# Substitutions in a nanobody directed at a Macrococcus DUF1033 family protein

The starting design was a 112-residue nanobody (VHH), modelled against an acidic and aromatic surface of a DUF1033 family protein from Macrococcus. All structures and binding changes were computed from predicted interfaces, not measured.

Target sequence: MFQIKIMRADYEGWWLFEDWQEKVVLTKTFETRAEFMAGYQKQLIDLRQQYPNEVIGKYNIHAFYKNCELEFCEECDEDVQIYHSVIPLENGDVLQDGKLCKCIN

Starting nanobody: EVQLVESGGGLVQAGGSLRLSCVASGIKLGRYILAWYRQPPGNERDWVATIYRSRITYADSVKGRFTVSRDNAKNTLYLQMNSLEPEDTATYYCWDERRRIWGQGTLVTVSS

A model of the two together, with the target as the first chain:
Amino acid sequence: MFQIKIMRADYEGWWLFEDWQEKVVLTKTFETRAEFMAGYQKQLIDLRQQYPNEVIGKYNIHAFYKNCELEFCEECDEDVQIYHSVIPLENGDVLQDGKLCKCIN
Amino acid sequence: EVQLVESGGGLVQAGGSLRLSCVASGIKLGRYILAWYRQPPGNERDWVATIYRSRITYADSVKGRFTVSRDNAKNTLYLQMNSLEPEDTATYYCWDERRRIWGQGTLVTVSS
């Protein structure tokens, strides 16, 4: 079972802080790896159409943002960037670099 | 001029402890995302730990042995390293996410 979770947070999704699942706004579920890979690519394409900025970090997790989508962080005494991150999962576990397919030719 | 400067590295025996400091100048570190990374000799830079507000996360290889903390009054990020192993040998870097800057690094060598 594969999933894509879209999270909206004041941090990039690849940090996977303890509260990250509370920031999830959308979940998509796929039965096969092929369906998942196609859905994952489509999700990235759709977000690229909505957001001008894309960064990739730990676990090859993509985060999307627009410069003016900010939220005041009282502890930081400053506005912080809001990120929309695409989190891939297999069987409830976040897919990490070492858990993605390592098939070589 | 804006920079991050790490210190506290050195040679230590396995099982020992070190406390690294990362002092910022020209900027305030604040409470936004700060991280420690390390680069073992001849290898890529690996993530160690991240702190943001009251949230902290660690790489599995250091969890339970390393502790991150921040002292905003001293504009300093700390890494307390306990129960050091030879595999912890690396140059340690601090990272300020907001400004996307690295420190210059401090070398930690753990001998067996």

Residues are numbered sequentially along each chain, not by an antibody scheme. In CDR2, T50, Y52, R55 and T57 gathered around target F17, and Y52 also hydrogen-bonded to target D10. Binder I33, W47 and T50 lay against target W15, while R31 and Y32 in CDR1 met target E75, C76 and V80. Salt bridges joined binder R53 to target D10 and E75, binder R55 to target D19, and binder R98 to target E78. Each round modified the best design so far, termed the parent.

Round 1. The complex between the target and the Y52W variant was predicted to be less tight than that of the parent. The CDR2 tyrosine had rested against target D10, Y11 and F17, and the variant could not be placed with confidence. Tryptophan is bulkier and may have fitted this space poorly.

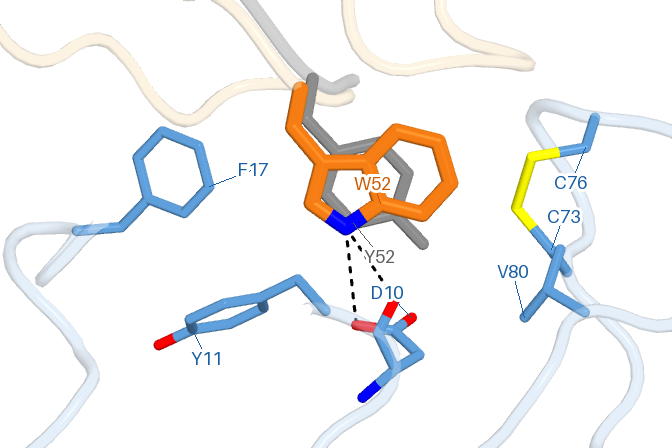
Y52W near target D10, Y11 and F17, with the old side chain in gray, the new one in orange and target residues in blue. Here and below, any dashes link polar atoms that lie close in one sampled model; the text counts only contacts that most of the models share.

Round 2. Given Y52R, the variant was expected to fall far short of the parent in binding the target. No reliable pose emerged. Although target D10 offered an opposite charge, arginine was plausibly too polar to replace the tyrosine ring against target Y11 and F17.

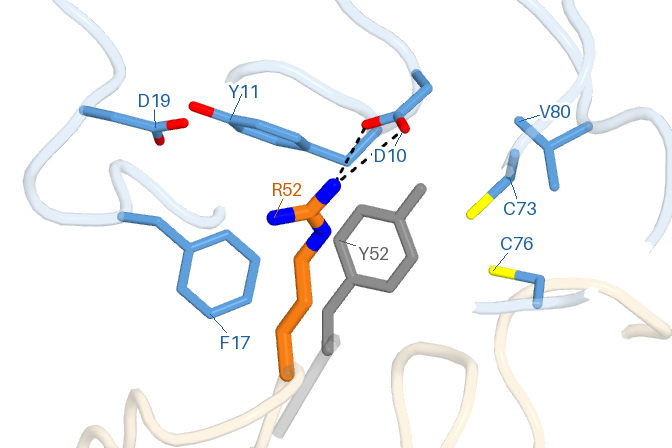
Y52R near target D10, Y11, F17 and D19.

Round 3. Predicted binding after Y32D was about the same. This CDR1 position gave up its contact with target V80, and aspartate found no lasting partner. Binder R31 moved from target E75 to a salt bridge with E78, which may have offset the loss. The parent was retained.

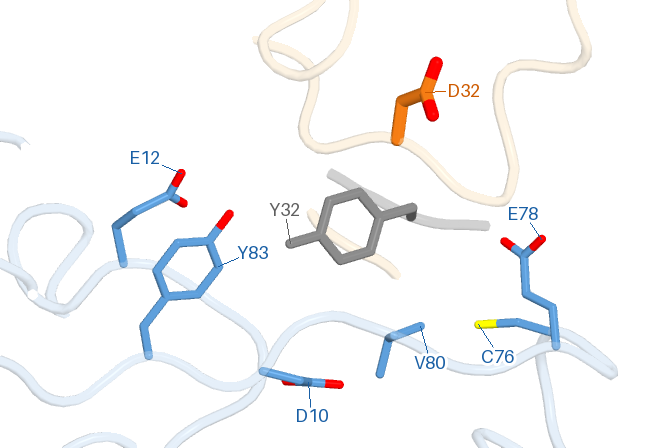
Y32D near target D10, E78 and V80.

Round 4. In this binder, Y52M did not appreciably alter modelled binding. Methionine still lay against target D10, Y11 and F17 but made no hydrogen bond to D10. This suggested that a well-fitting, largely nonpolar side chain mattered more here than the hydroxyl. Tyrosine stayed in the parent.

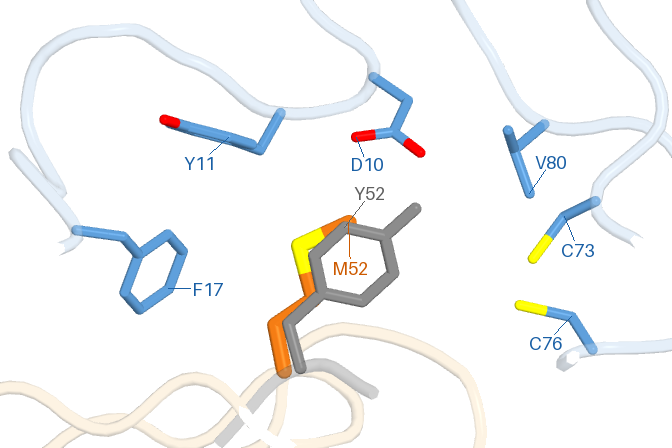
Y52M near target D10, Y11 and F17.

Round 5. Y52N/R53A/T57E made predicted binding much weaker. These CDR2 substitutions removed the ring beside target Y11 and F17, removed the charge paired with target D10 and E75, and put an acid at a position that had touched target F17. The variant could not be docked reliably, and no single substitution could be blamed.

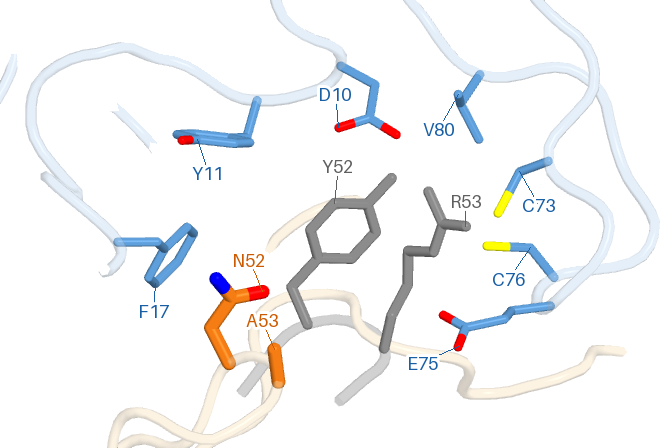
Y52N and R53A near target D10, Y11, F17 and E75.

Round 6. The R31K variant was predicted to form a tighter complex than the parent. The CDR1 arginine had touched target E75 and C76, whereas lysine touched only E75. A positive charge remained beside an acidic residue, but the contacts did not explain the gain. R31K was carried forward.

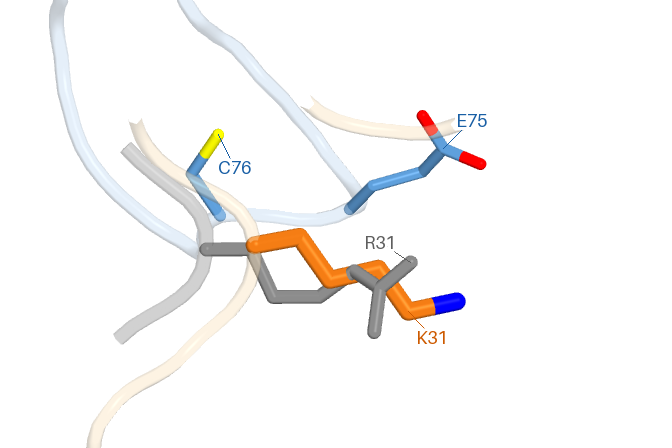
R31K beside target E75 and C76.

Round 7. Given R98D, the variant was expected to bind far less well than the parent. The CDR3 arginine had leaned on target E78 and formed a salt bridge with it. No dependable pose was found with aspartate, which probably turned that attraction into repulsion.

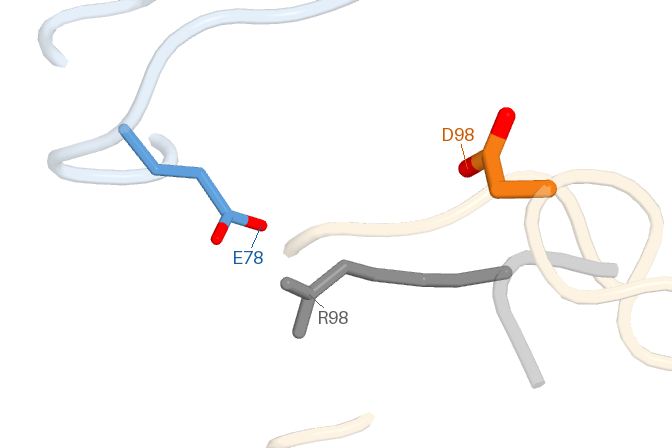
R98D beside target E78.

Round 8. Computed binding after I33A was weaker. In the parent, this CDR1 isoleucine touched target Y11 and W15, but alanine reached only W15. The nanobody shifted, with its Y32 leaving target C76 and V80 and its K31 moving from target E75 to E78. A methyl group was perhaps too small to hold the loop in place against the aromatic surface.

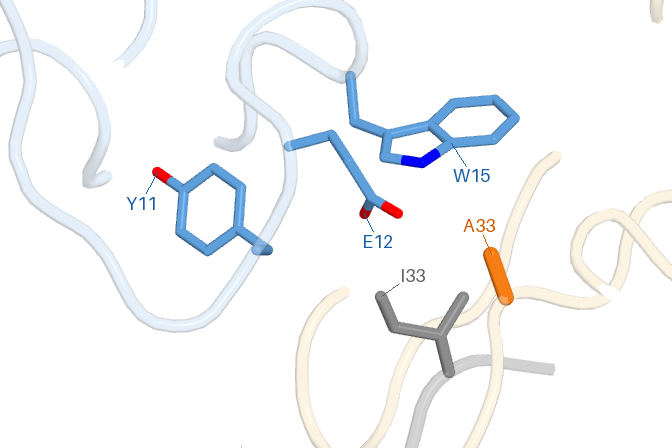
I33A near target Y11, E12 and W15.

Round 9. R53H left predicted binding essentially unaltered. The CDR2 arginine had formed salt bridges with target D10 and E75 and touched C73. Histidine kept only E75, now through a hydrogen bond, while binder R100 gained a hydrogen bond to target Y83. These bonds may have compensated for the lost ion pairs. The substitution was not adopted.

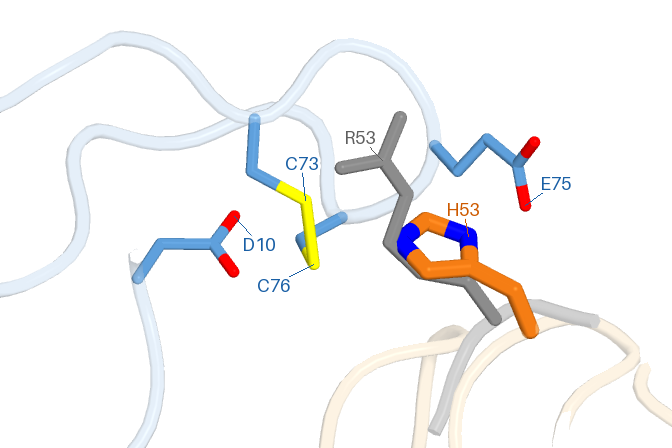
R53H near target D10, C73, E75 and C76.

Round 10. I33L made modelled binding stronger. Leucine kept the contact with target W15 and lost that with Y11. Elsewhere, binder K31 gained a salt bridge to target E75, and binder R53 reached target C76. Moving the side-chain branch one carbon outward may have seated the loops better while preserving hydrophobic bulk. The R31K/I33L design became the parent.

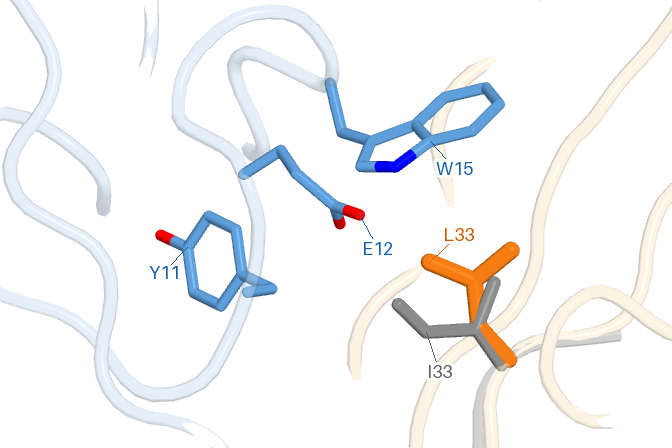
I33L near target Y11, E12 and W15.

Round 11. The L34M variant was predicted to bind the target less tightly than the parent. Neither side chain at this CDR1 position made sustained contact with the target, yet binder K31 lost its salt bridge to target E75 and binder R53 left target C76. The effect was presumably indirect, through the positioning of the loops.

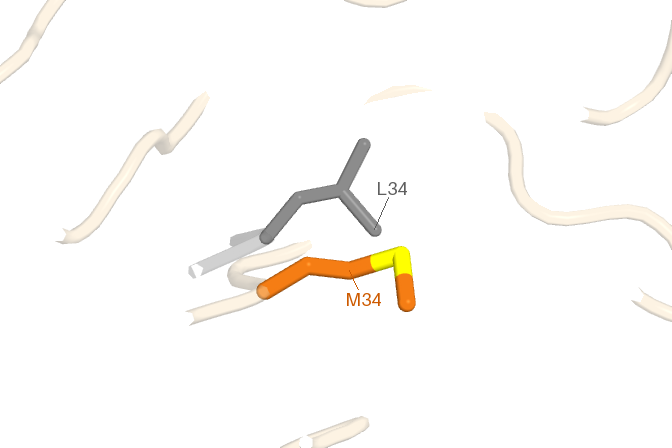
L34M, with no target residue close enough to be drawn.

Round 12. Given E97N, the variant was expected to roughly equal the parent in binding. The CDR3 glutamate had sat near the like charge of target E12, whereas neutral asparagine hydrogen-bonded to E12 and touched W15. Binder Y32 and L33 also gained contacts with target D10 and F17, respectively. Losses elsewhere, including the salt bridge from binder K31 to target E75, may have cancelled these gains. The parent was unchanged.

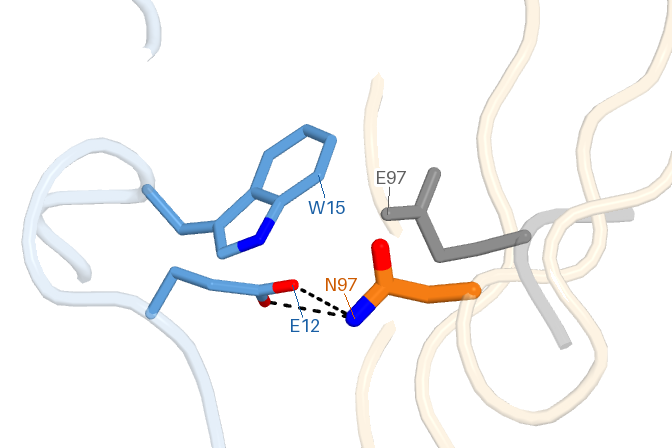
E97N near target E12 and W15.

Round 13. Predicted binding after R55P was much weaker. The CDR2 arginine had stretched across target Y11 and F17 and paired with D19, despite the nearby positive charge of target K23. The placement of the variant was uncertain. Proline offers neither the reach nor the charge of arginine, and its ring may also have distorted the loop backbone.

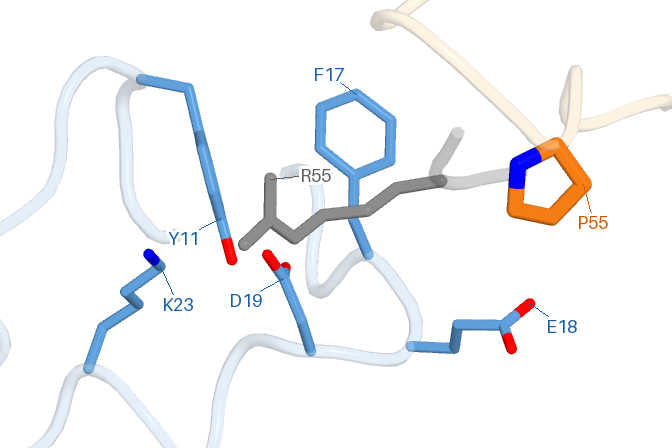
R55P near target Y11, F17, D19 and K23.

Round 14. In this binder, K31E reduced computed binding. Glutamate still touched target E75 but could not form the lysine's salt bridge, and binder R53 lost contact with target C76. Like-charge repulsion between CDR1 and this acidic stretch was a likely cause.

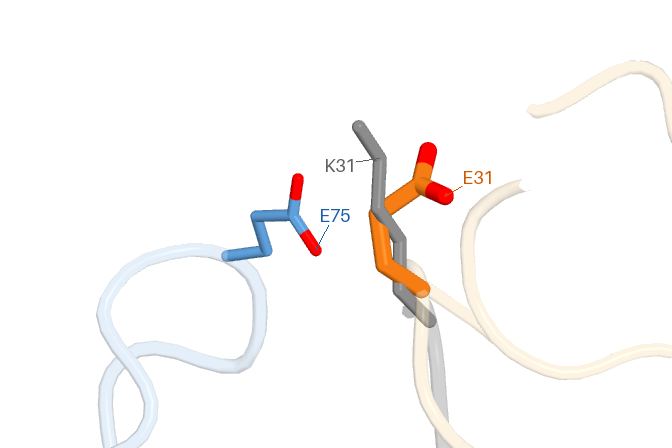
K31E beside target E75.

Round 15. G30Y/E97N/R99H made predicted binding much stronger. Y30 in CDR1 only grazed target E75 and C76, and CDR3 position 99 had no persistent target contact before or after. Binder N97 again replaced a like-charge approach to target E12 with a hydrogen bond. Binder K31 traded target E75 for C76 and a salt bridge with E78, binder L33 gained target F17, and binder R53 left target C76. Since E97N alone had been neutral in this parent, the gain apparently needed G30Y, R99H or both, possibly acting with it. All three were carried forward.

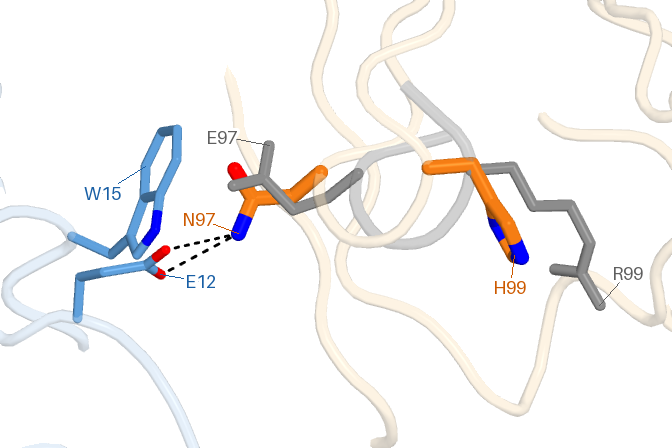
E97N and R99H, with target E12 and W15.

Round 16. The L34M variant of the new parent was predicted to bind about as tightly as that parent. Position 34 again stayed off the interface, and this time no other contacts changed. The two contacts lost in round 11 were already absent, which may explain the different outcome. Leucine was retained.

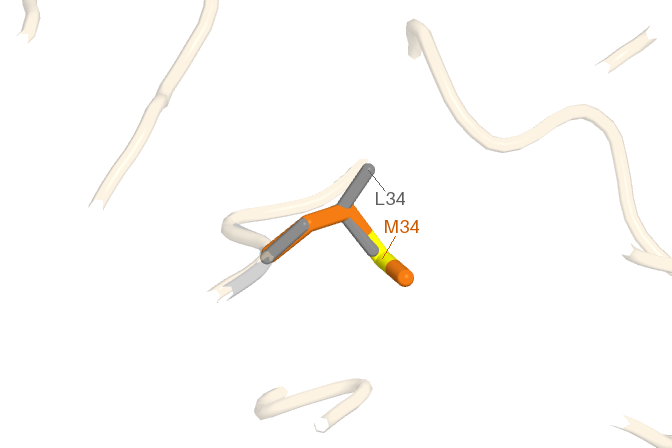
L34M, with no target residue within drawing distance.

Round 17. Given L33Y, the variant was expected to fall far short of the parent in binding. Leucine had touched both target W15 and F17. Tyrosine kept W15 and hydrogen-bonded to target E12 but lost F17, while binder R55 gained a salt bridge to target D10. The new polar contacts seemingly could not make up for a poorer hydrophobic fit.

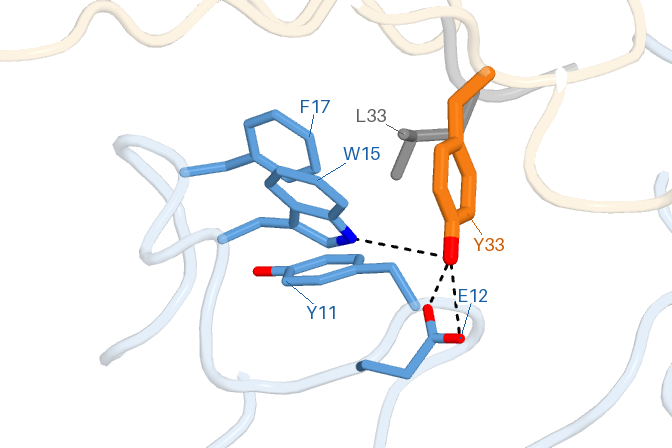
L33Y near target Y11, E12, W15 and F17.

The best design was that of round 15, which carried G30Y/R31K/I33L/E97N/R99H. It was predicted to bind far better than the starting nanobody, and its interface was modelled with confidence.

Final nanobody: EVQLVESGGGLVQAGGSLRLSCVASGIKLYKYLLAWYRQPPGNERDWVATIYRSRITYADSVKGRFTVSRDNAKNTLYLQMNSLEPEDTATYYCWDNRHRIWGQGTLVTVSS

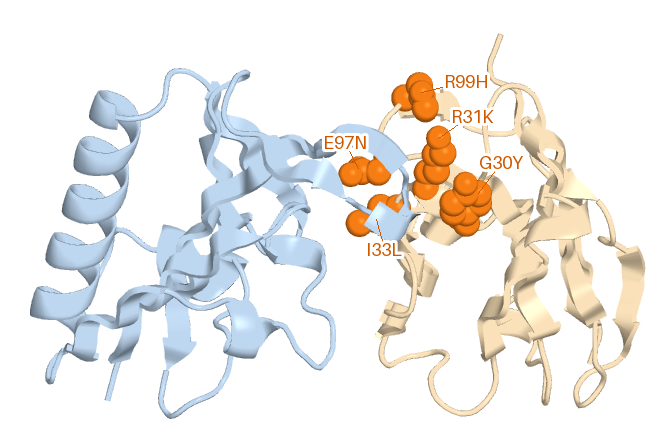
The final complex, with the target in pale blue, the binder in pale orange and side chains that differ from the start as orange spheres.

Overall, the predictions favored a binder that covered target Y11, W15 and F17 with well-fitted side chains and met the surrounding acids with positive or neutral polar groups. Binder position 33 did best with a medium-sized aliphatic residue, leucine ahead of isoleucine. Position 52 accepted tyrosine or methionine, with binder T50 and T57 completing the cover of target F17. Around this core, the predictions favored lysine at 31 and arginine at 98 facing target E78, and arginine at 55 facing target D19. Position 53 tolerated arginine or histidine against target E75, and asparagine at 97 suited target E12, although it accompanied a gain only alongside G30Y/R99H. The predictions disfavored acids at 31 or 98, alanine or tyrosine at 33, tryptophan or arginine at 52, proline at 55, and the combined Y52N/R53A/T57E change in CDR2.